# Nanobody variants against human CPPED1

A tryptophan set in a helix is the most distinctive residue of the site studied here on human serine/threonine-protein phosphatase CPPED1. The site also takes in loops bearing aromatic, aliphatic and charged side chains. Variants of a nanobody (VHH) were examined in turn, each built from the current lead and compared with it. All structures and binding effects described here were computed, and none was measured.

Target sequence: MSAAEAGGVFHRARGRTLAAFPAEKESEWKGPFYFILGADPQFGLIKAWSTGDCDNGGDEWEQEIRLTEQAVQAINKLNPKPKFFVLCGDLIHAMPGKPWRTEQTEDLKRVLRAVDRAIPLVLVSGNHDIGNTPTAETVEEFCRTWGDDYFSFWVGGVLFLVLNSQFYENPSKCPSLKQAQDQWLDEQLSIARQRHCQHAIVFQHIPLFLESIDEDDDYYFNLSKSTRKKLADKFIHAGVKVVFSGHYHRNAGGTYQNLDMVVSSAIGCQLGRDPHGLRVVVVTAEKIVHRYYSLDELSEKGIEDDLMDLIKKK

Starting nanobody: QVQLQESGGGLVQPGGSLRLSCAASGFWFDDHWMSWVRQAPGEGREWVSSISQKGEYKHYADSVKGRFTIARDNVKNTLYLLMDSLKSDDTAVYYCARFYYRGFTHDSWGQGTQVTVSS

Co-folded model of the target and the binder:
Amino acid sequence: MSAAEAGGVFHRARGRTLAAFPAEKESEWKGPFYFILGADPQFGLIKAWSTGDCDNGGDEWEQEIRLTEQAVQAINKLNPKPKFFVLCGDLIHAMPGKPWRTEQTEDLKRVLRAVDRAIPLVLVSGNHDIGNTPTAETVEEFCRTWGDDYFSFWVGGVLFLVLNSQFYENPSKCPSLKQAQDQWLDEQLSIARQRHCQHAIVFQHIPLFLESIDEDDDYYFNLSKSTRKKLADKFIHAGVKVVFSGHYHRNAGGTYQNLDMVVSSAIGCQLGRDPHGLRVVVVTAEKIVHRYYSLDELSEKGIEDDLMDLIKKK
Amino acid sequence: QVQLQESGGGLVQPGGSLRLSCAASGFWFDDHWMSWVRQAPGEGREWVSSISQKGEYKHYADSVKGRFTIARDNVKNTLYLLMDSLKSDDTAVYYCARFYYRGFTHDSWGQGTQVTVSS
């Protein structure tokens, strides 16, 4: 355990890096490996959704606690252990300044402390964590609570980029912060091109698109057509293979040229037919293979043999 | 096309019970949260209760908690509201409604069924 972890807190990203994965130890291919992706535990949304008042904090979240505890228990049972567990935004429901936000935050911290200490957490900011229109103050609050809003890290020769996608949706009250991310992102994508990384993978809360790069703007669940094309073209040019997102509370996605957009359904409130679940993501030297599991399925049966064979292949 | 048809309303004395039904067709019923909403004469619509896709989450307005029970049968594509201990304040037209995620509200409604609680 590094000195940064001595205070009993999560592996918080600082300095645009994640200390759980020091670059000097992770620069070479060490796969195959896998990680677990969850999205939208969003403590409070089930109650807020049920009453049709999603603009307030939601005053009950016991069901999201139980679901997230089930997710943590399922992850803790996995053998071999995943390299990390990423939560792809909307950690809690109450936006900055809304009631119940502190209580939702403390309950999520408590639940996440039960994750096996050998499995680092990777936390992605969502619009509920940072606000629909982020400000310097809401970004700083997120960073104090959970760690940096954007950062990169290496695992086994693979570059992972975590983005604050709210800057691409509405930067109107923090344009200099968006500019800083844009500059940082261009630097990271240049590194991805220059170094012999095995793969490059992006995590961001808001999907580029739900089905097709050419789809209509949704004005909430996808990024605008001009924005998503610019980002997708930058990612493709740098060799990024896949973007993982949440936000939609449904499984979705598609392919644009060599880039996969993978939208993963929720741990918390479902807005469609998908079960509450997690996505298993297997990284081999050649490809990235992923599959969505219900919490019950993963807990009872574990990872299916074909994925497990890929994980264990040398 | 989406169709929602409520039934089971009627005249009942205070303290009585009724069971409302809503037959749904034209969409994947188990894909949606469903709600009961009521409207008293001269008033706006008031949310009563909601139920998740598989019935695992149920919520009630404070005014009906402990007296009303929401349920669904996804085989028969039917939503129910069991109303007990009825009060005069429960007099209203009761509507079955489907949640739609983009509006964060209901996008489809039935014709309603009248419930009258009168001595």

Residues are numbered sequentially along each chain, not by an antibody scheme.

## CDR1 and the bases of CDR2 and CDR3

The first variant changed aspartate 31 to leucine in CDR1, and it came out behind the starting design in the prediction. The swap replaced a negative charge with a hydrophobic side chain, but neither nanobody could be placed reliably on the target, so no contacts explained the difference. The starting design remained the current lead.

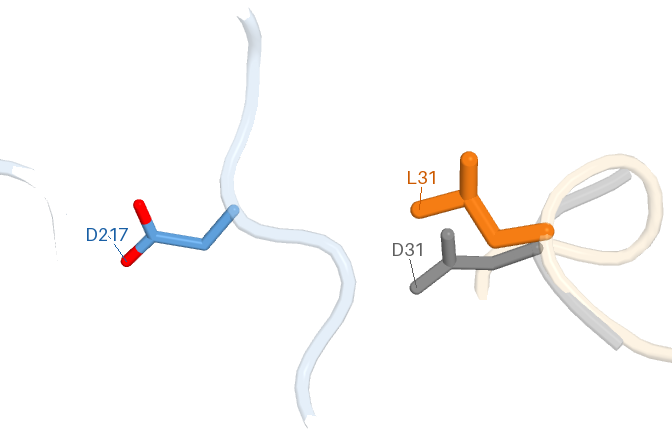
Aspartate 31 to leucine near target Asp217, with the earlier binder overlaid on the new pose, the old side chain in gray, the new one in orange and the target in blue. Dashes in these pictures mark polar contacts in a single prediction; the description keeps to bonds found in a majority of the models.

Serine 50 to asparagine in CDR2, paired with phenylalanine 99 to glutamate in CDR3, left predicted binding about the same. Binder Asn50 found no consistent partner, and Glu99 only grazed target Trp49. Neither swap was kept.

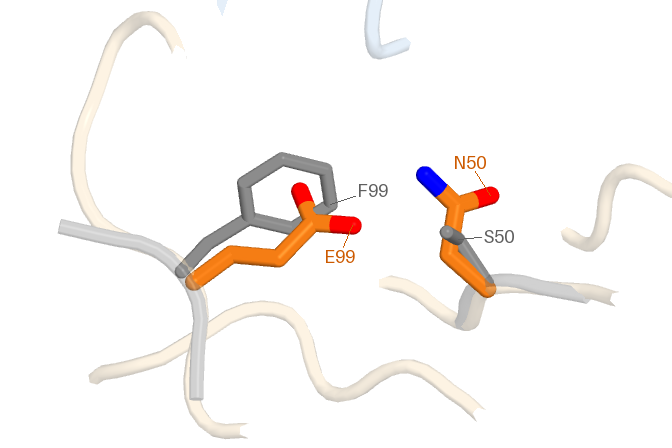
Serine 50 to asparagine and phenylalanine 99 to glutamate, with the earlier binder overlaid on the new pose.

With tryptophan 28 to glutamate in CDR1 and phenylalanine 99 to leucine in CDR3, predicted affinity rose sharply. Where the starting design had no dependable placement, Glu28 now formed a salt bridge with target Arg273, and Leu99 rested against Trp49 and Ser50 of the target helix. A carboxylate complements arginine, and leucine may have fitted beside the helix more easily than phenylalanine while offering nonpolar surface that glutamate lacked. Because the swaps came together, neither could be credited alone. Both were carried forward in the new lead.

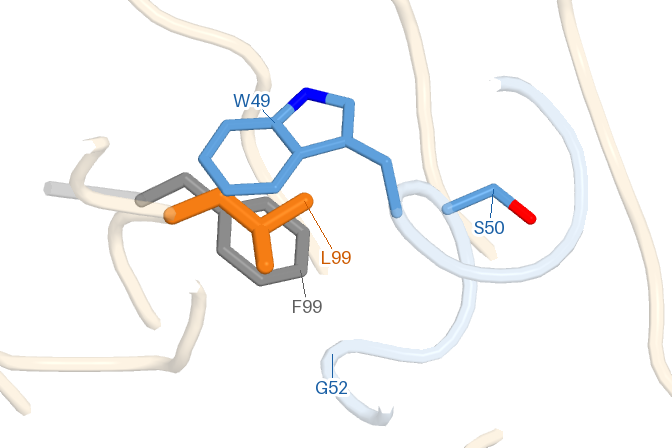
Phenylalanine 99 to leucine, with target Trp49, Ser50 and Gly52.

## CDR3 and the surroundings of target Trp49

Changing phenylalanine 104 to arginine in CDR3 made little difference to predicted binding. The phenyl ring had lain among target Trp49, Cys54, Tyr220, Phe221 and Leu271, whereas arginine formed a salt bridge with target Asp55. Elsewhere, binder His59 and Trp33 gained contacts, Asp31 lost its salt bridge to target Arg250, and Tyr101 lost its packing against target Tyr248 and Arg250. The gains and losses may have roughly cancelled, and the current lead kept Phe104.

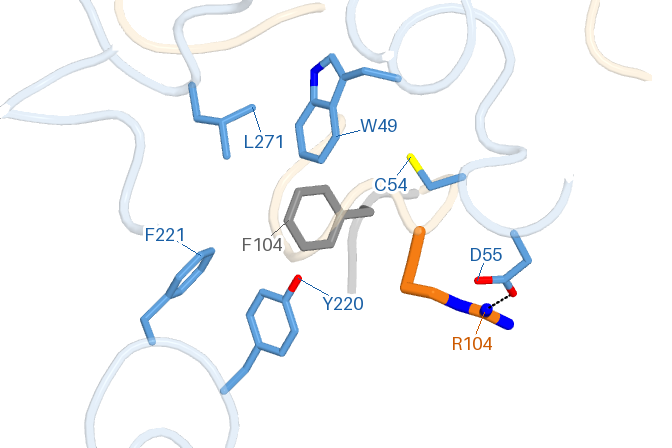
Phenylalanine 104 to arginine, with target Trp49, Cys54, Asp55, Tyr220, Phe221 and Leu271.

The adjacent swap, threonine 105 to tryptophan, was predicted to impair binding. Threonine had only brushed target Trp49 and Gly52, and the much larger indole did no more than skim Thr51 and Gly52. Although binder His59 and Tyr101 gained contacts, Asp30 lost its salt bridge to target Arg273, and Asp31 lost its links to target Arg250 and the Arg273 backbone. The extra bulk may have shifted the nanobody at the expense of CDR1. Thr105 was retained.

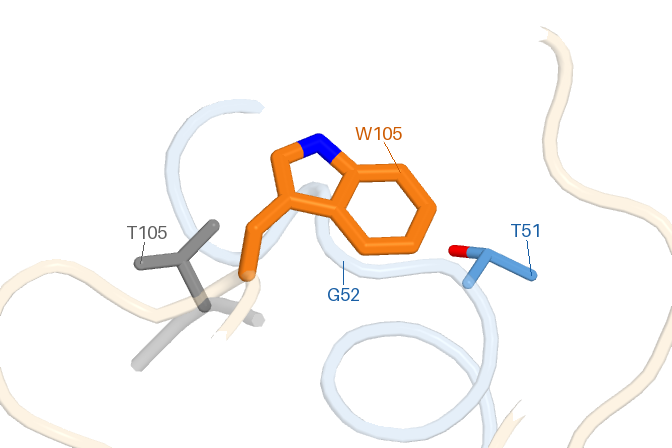
Threonine 105 to tryptophan, with target Thr51 and Gly52.

For tryptophan 33 to serine in CDR1, predicted binding was far weaker. The indole had covered Ile46, Trp49 and Ser50 of the target helix, and without it the nanobody had no reliable placement. Serine was probably too small and polar to replace that surface, and the variant was set aside.

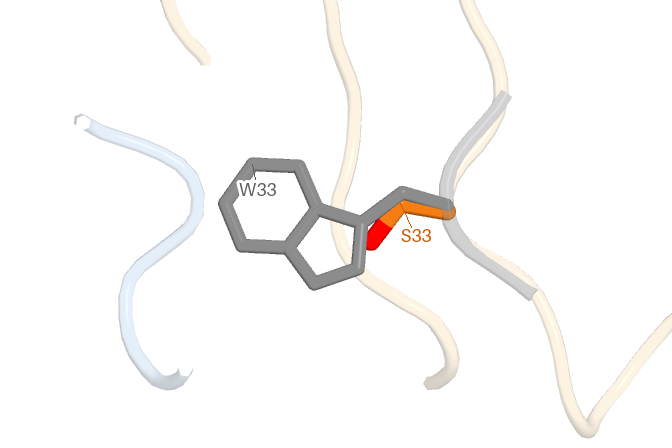
Tryptophan 33 to serine, with the earlier binder overlaid on the new pose.

A variant carrying phenylalanine 104 to tryptophan came out ahead in the prediction. The new CDR3 side chain kept the same target neighbours, Trp49, Cys54, Tyr220, Phe221 and Leu271, while binder Tyr101 gained a hydrogen bond to target Tyr248. The larger ring plausibly filled this mostly hydrophobic patch more completely, whereas arginine had merely traded one kind of interaction for another. This variant became the current lead.

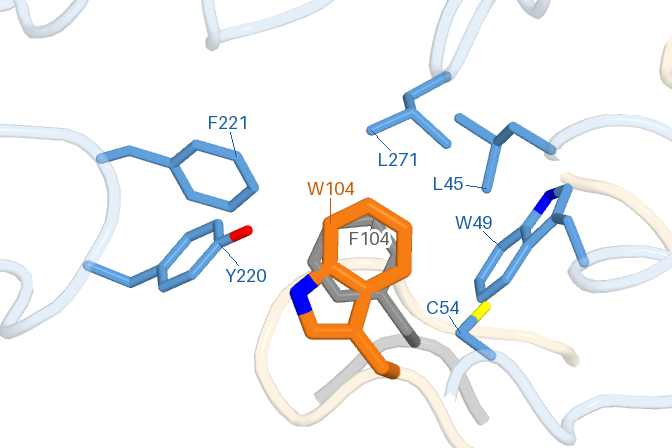
Phenylalanine 104 to tryptophan, with target Leu45, Trp49, Cys54, Tyr220, Phe221 and Leu271.

## The target loops and the face of the helix

On changing tyrosine 101 to glycine in CDR3, predicted affinity fell steeply. Tyrosine had nestled against target Phe221, Tyr248, Arg250 and Leu271 and hydrogen-bonded to Tyr248, but the glycine variant could not be positioned with confidence. Glycine removed the whole side chain and may also have loosened the loop. Tyr101 stayed.

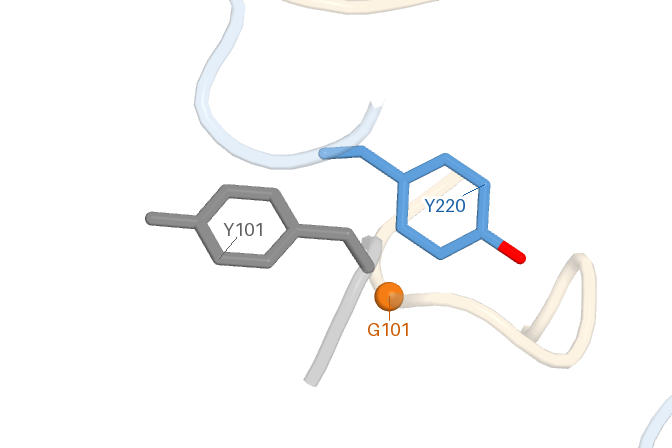
Tyrosine 101 to glycine near target Tyr220, with the earlier binder overlaid on the new pose.

Tryptophan 33 to arginine in CDR1 was far inferior by the score. In the current lead the indole lay against target Trp49 and Ser50, and with arginine no trustworthy pose emerged. Since both a small polar residue and a long charged one had fared badly here, the helix seemed to call for a broad nonpolar face, which length alone did not supply. Trp33 was kept.

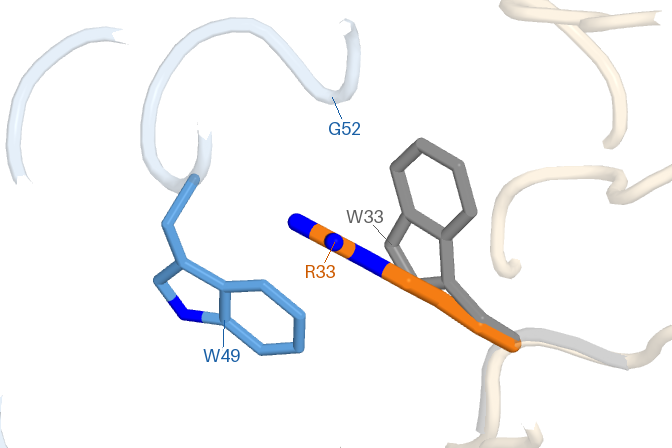
Tryptophan 33 to arginine near target Trp49 and Gly52, with the earlier binder overlaid on the new pose.

In CDR2, histidine 59 to asparagine left predicted affinity essentially level. Both side chains touched target Ser50 and hydrogen-bonded to it, so the amide apparently stood in for the imidazole. New contacts from binder Asp31 to target Gly272 and from binder Trp33 to the backbone of target Gln270 brought no evident benefit, and the swap was not adopted.

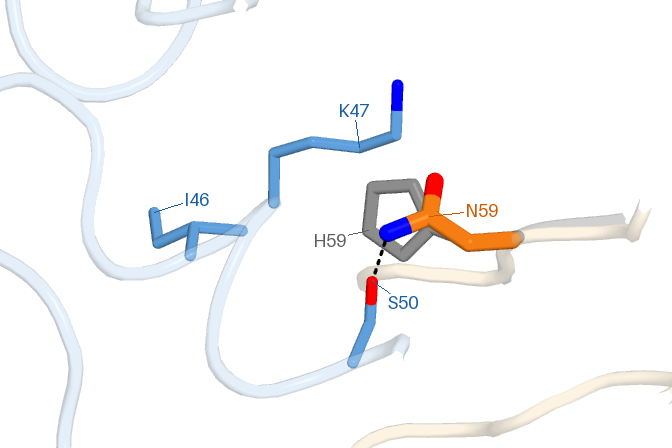
Histidine 59 to asparagine, with target Ile46, Lys47 and Ser50.

Arginine 102 to histidine in CDR3 gave weaker predicted binding. A salt bridge with target Asp218 gave way to a hydrogen bond with that residue and packing against target Phe221. Binder Tyr101 also moved its hydrogen bond from target Tyr248 to Arg250. Shorter and mostly uncharged, histidine was probably a poorer partner for the aspartate, and the current lead kept Arg102.

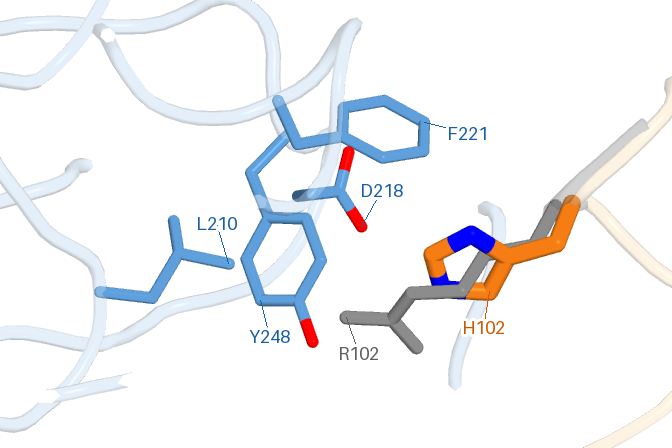
Arginine 102 to histidine, with target Leu210, Asp218, Phe221 and Tyr248.

## Ring side chains of CDR2 and CDR3

Histidine 59 to tyrosine in CDR2 was predicted to improve binding. The hydrogen bond to target Ser50 disappeared, but the ring now spread across Ile46, Lys47 and Ser50 of the target helix. Asparagine had preserved that bond without any gain, which suggested that wider coverage of the helix was worth more than the polar contact. Tyr59 was carried into the new lead.

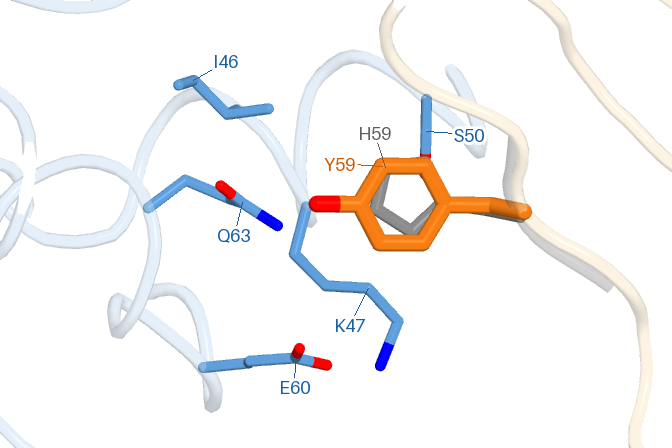
Histidine 59 to tyrosine, with target Ile46, Lys47, Ser50, Glu60 and Gln63.

The CDR3 swap of tyrosine 100 to phenylalanine finished about even with the current lead in the prediction. Either ring made only glancing contact with target Trp49, so the hydroxyl appeared to matter little. Binder Tyr57 gained a hydrogen bond to target Arg66, while framework Trp47 lost its packing against target Ser50, and Tyr101 lost its hydrogen bond to target Tyr248 and its packing against Arg250. Tyr100 was left in place.

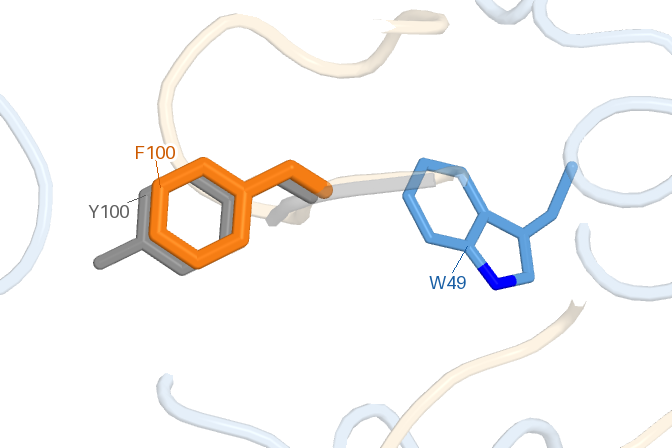
Tyrosine 100 to phenylalanine, with target Trp49.

With tyrosine 57 to histidine in CDR2, the variant came out far behind in the prediction. Histidine still touched target Gln63 and hydrogen-bonded to target His276, but it no longer packed against His276. Binder Tyr101 also lost its hold on target Tyr248 and gained a hydrogen bond to Arg250. The longer tyrosine may have helped seat the nanobody, although these modest contact changes did not fully explain so large a drop. The swap was discarded.

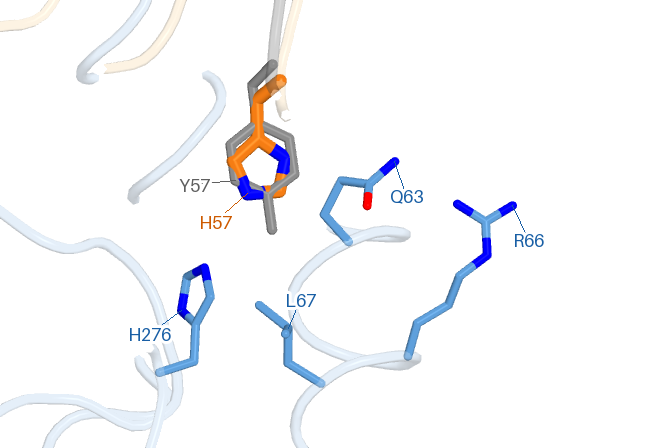
Tyrosine 57 to histidine, with target Gln63, Arg66, Leu67 and His276.

## The interface as a whole

The best design combined tryptophan 28 to glutamate, histidine 59 to tyrosine, phenylalanine 99 to leucine and phenylalanine 104 to tryptophan. Its predicted binding was far stronger than that of the starting nanobody, and its interface was modelled with confidence.

Final nanobody: QVQLQESGGGLVQPGGSLRLSCAASGFEFDDHWMSWVRQAPGEGREWVSSISQKGEYKYYADSVKGRFTIARDNVKNTLYLLMDSLKSDDTAVYYCARLYYRGWTHDSWGQGTQVTVSS

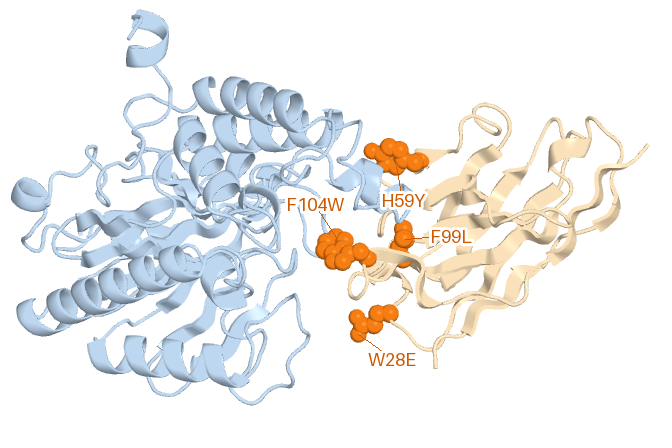
The final complex, with the target in pale blue, the binder in pale orange and the side chains that differ from the start as orange spheres.

The predictions favored a binder that covered the target helix around Trp49 with broad, largely nonpolar side chains: tryptophan at binder position 33, tyrosine at 59 and leucine at 99, supported by framework Trp47. They favored tryptophan at 104, between that helix and target Tyr220, Phe221 and Leu271, together with tyrosine at 101 against target Tyr248 and tyrosine at 57 against target His276. Complementary charges completed the modelled interface, with binder Arg102 facing target Asp218, binder Glu28, Asp30 and Asp31 gathered around target Arg273, and Asp31 also reaching target Arg250. Glu28 and Leu99 were tested only as a pair.

Phenylalanine at 100, asparagine at 59 and arginine at 104 were tolerated without advantage. The predictions argued against leucine at 31, a bulky ring at 105 and histidine at 102, and most strongly against replacing binder Trp33, Tyr57 or Tyr101 with smaller or more polar residues.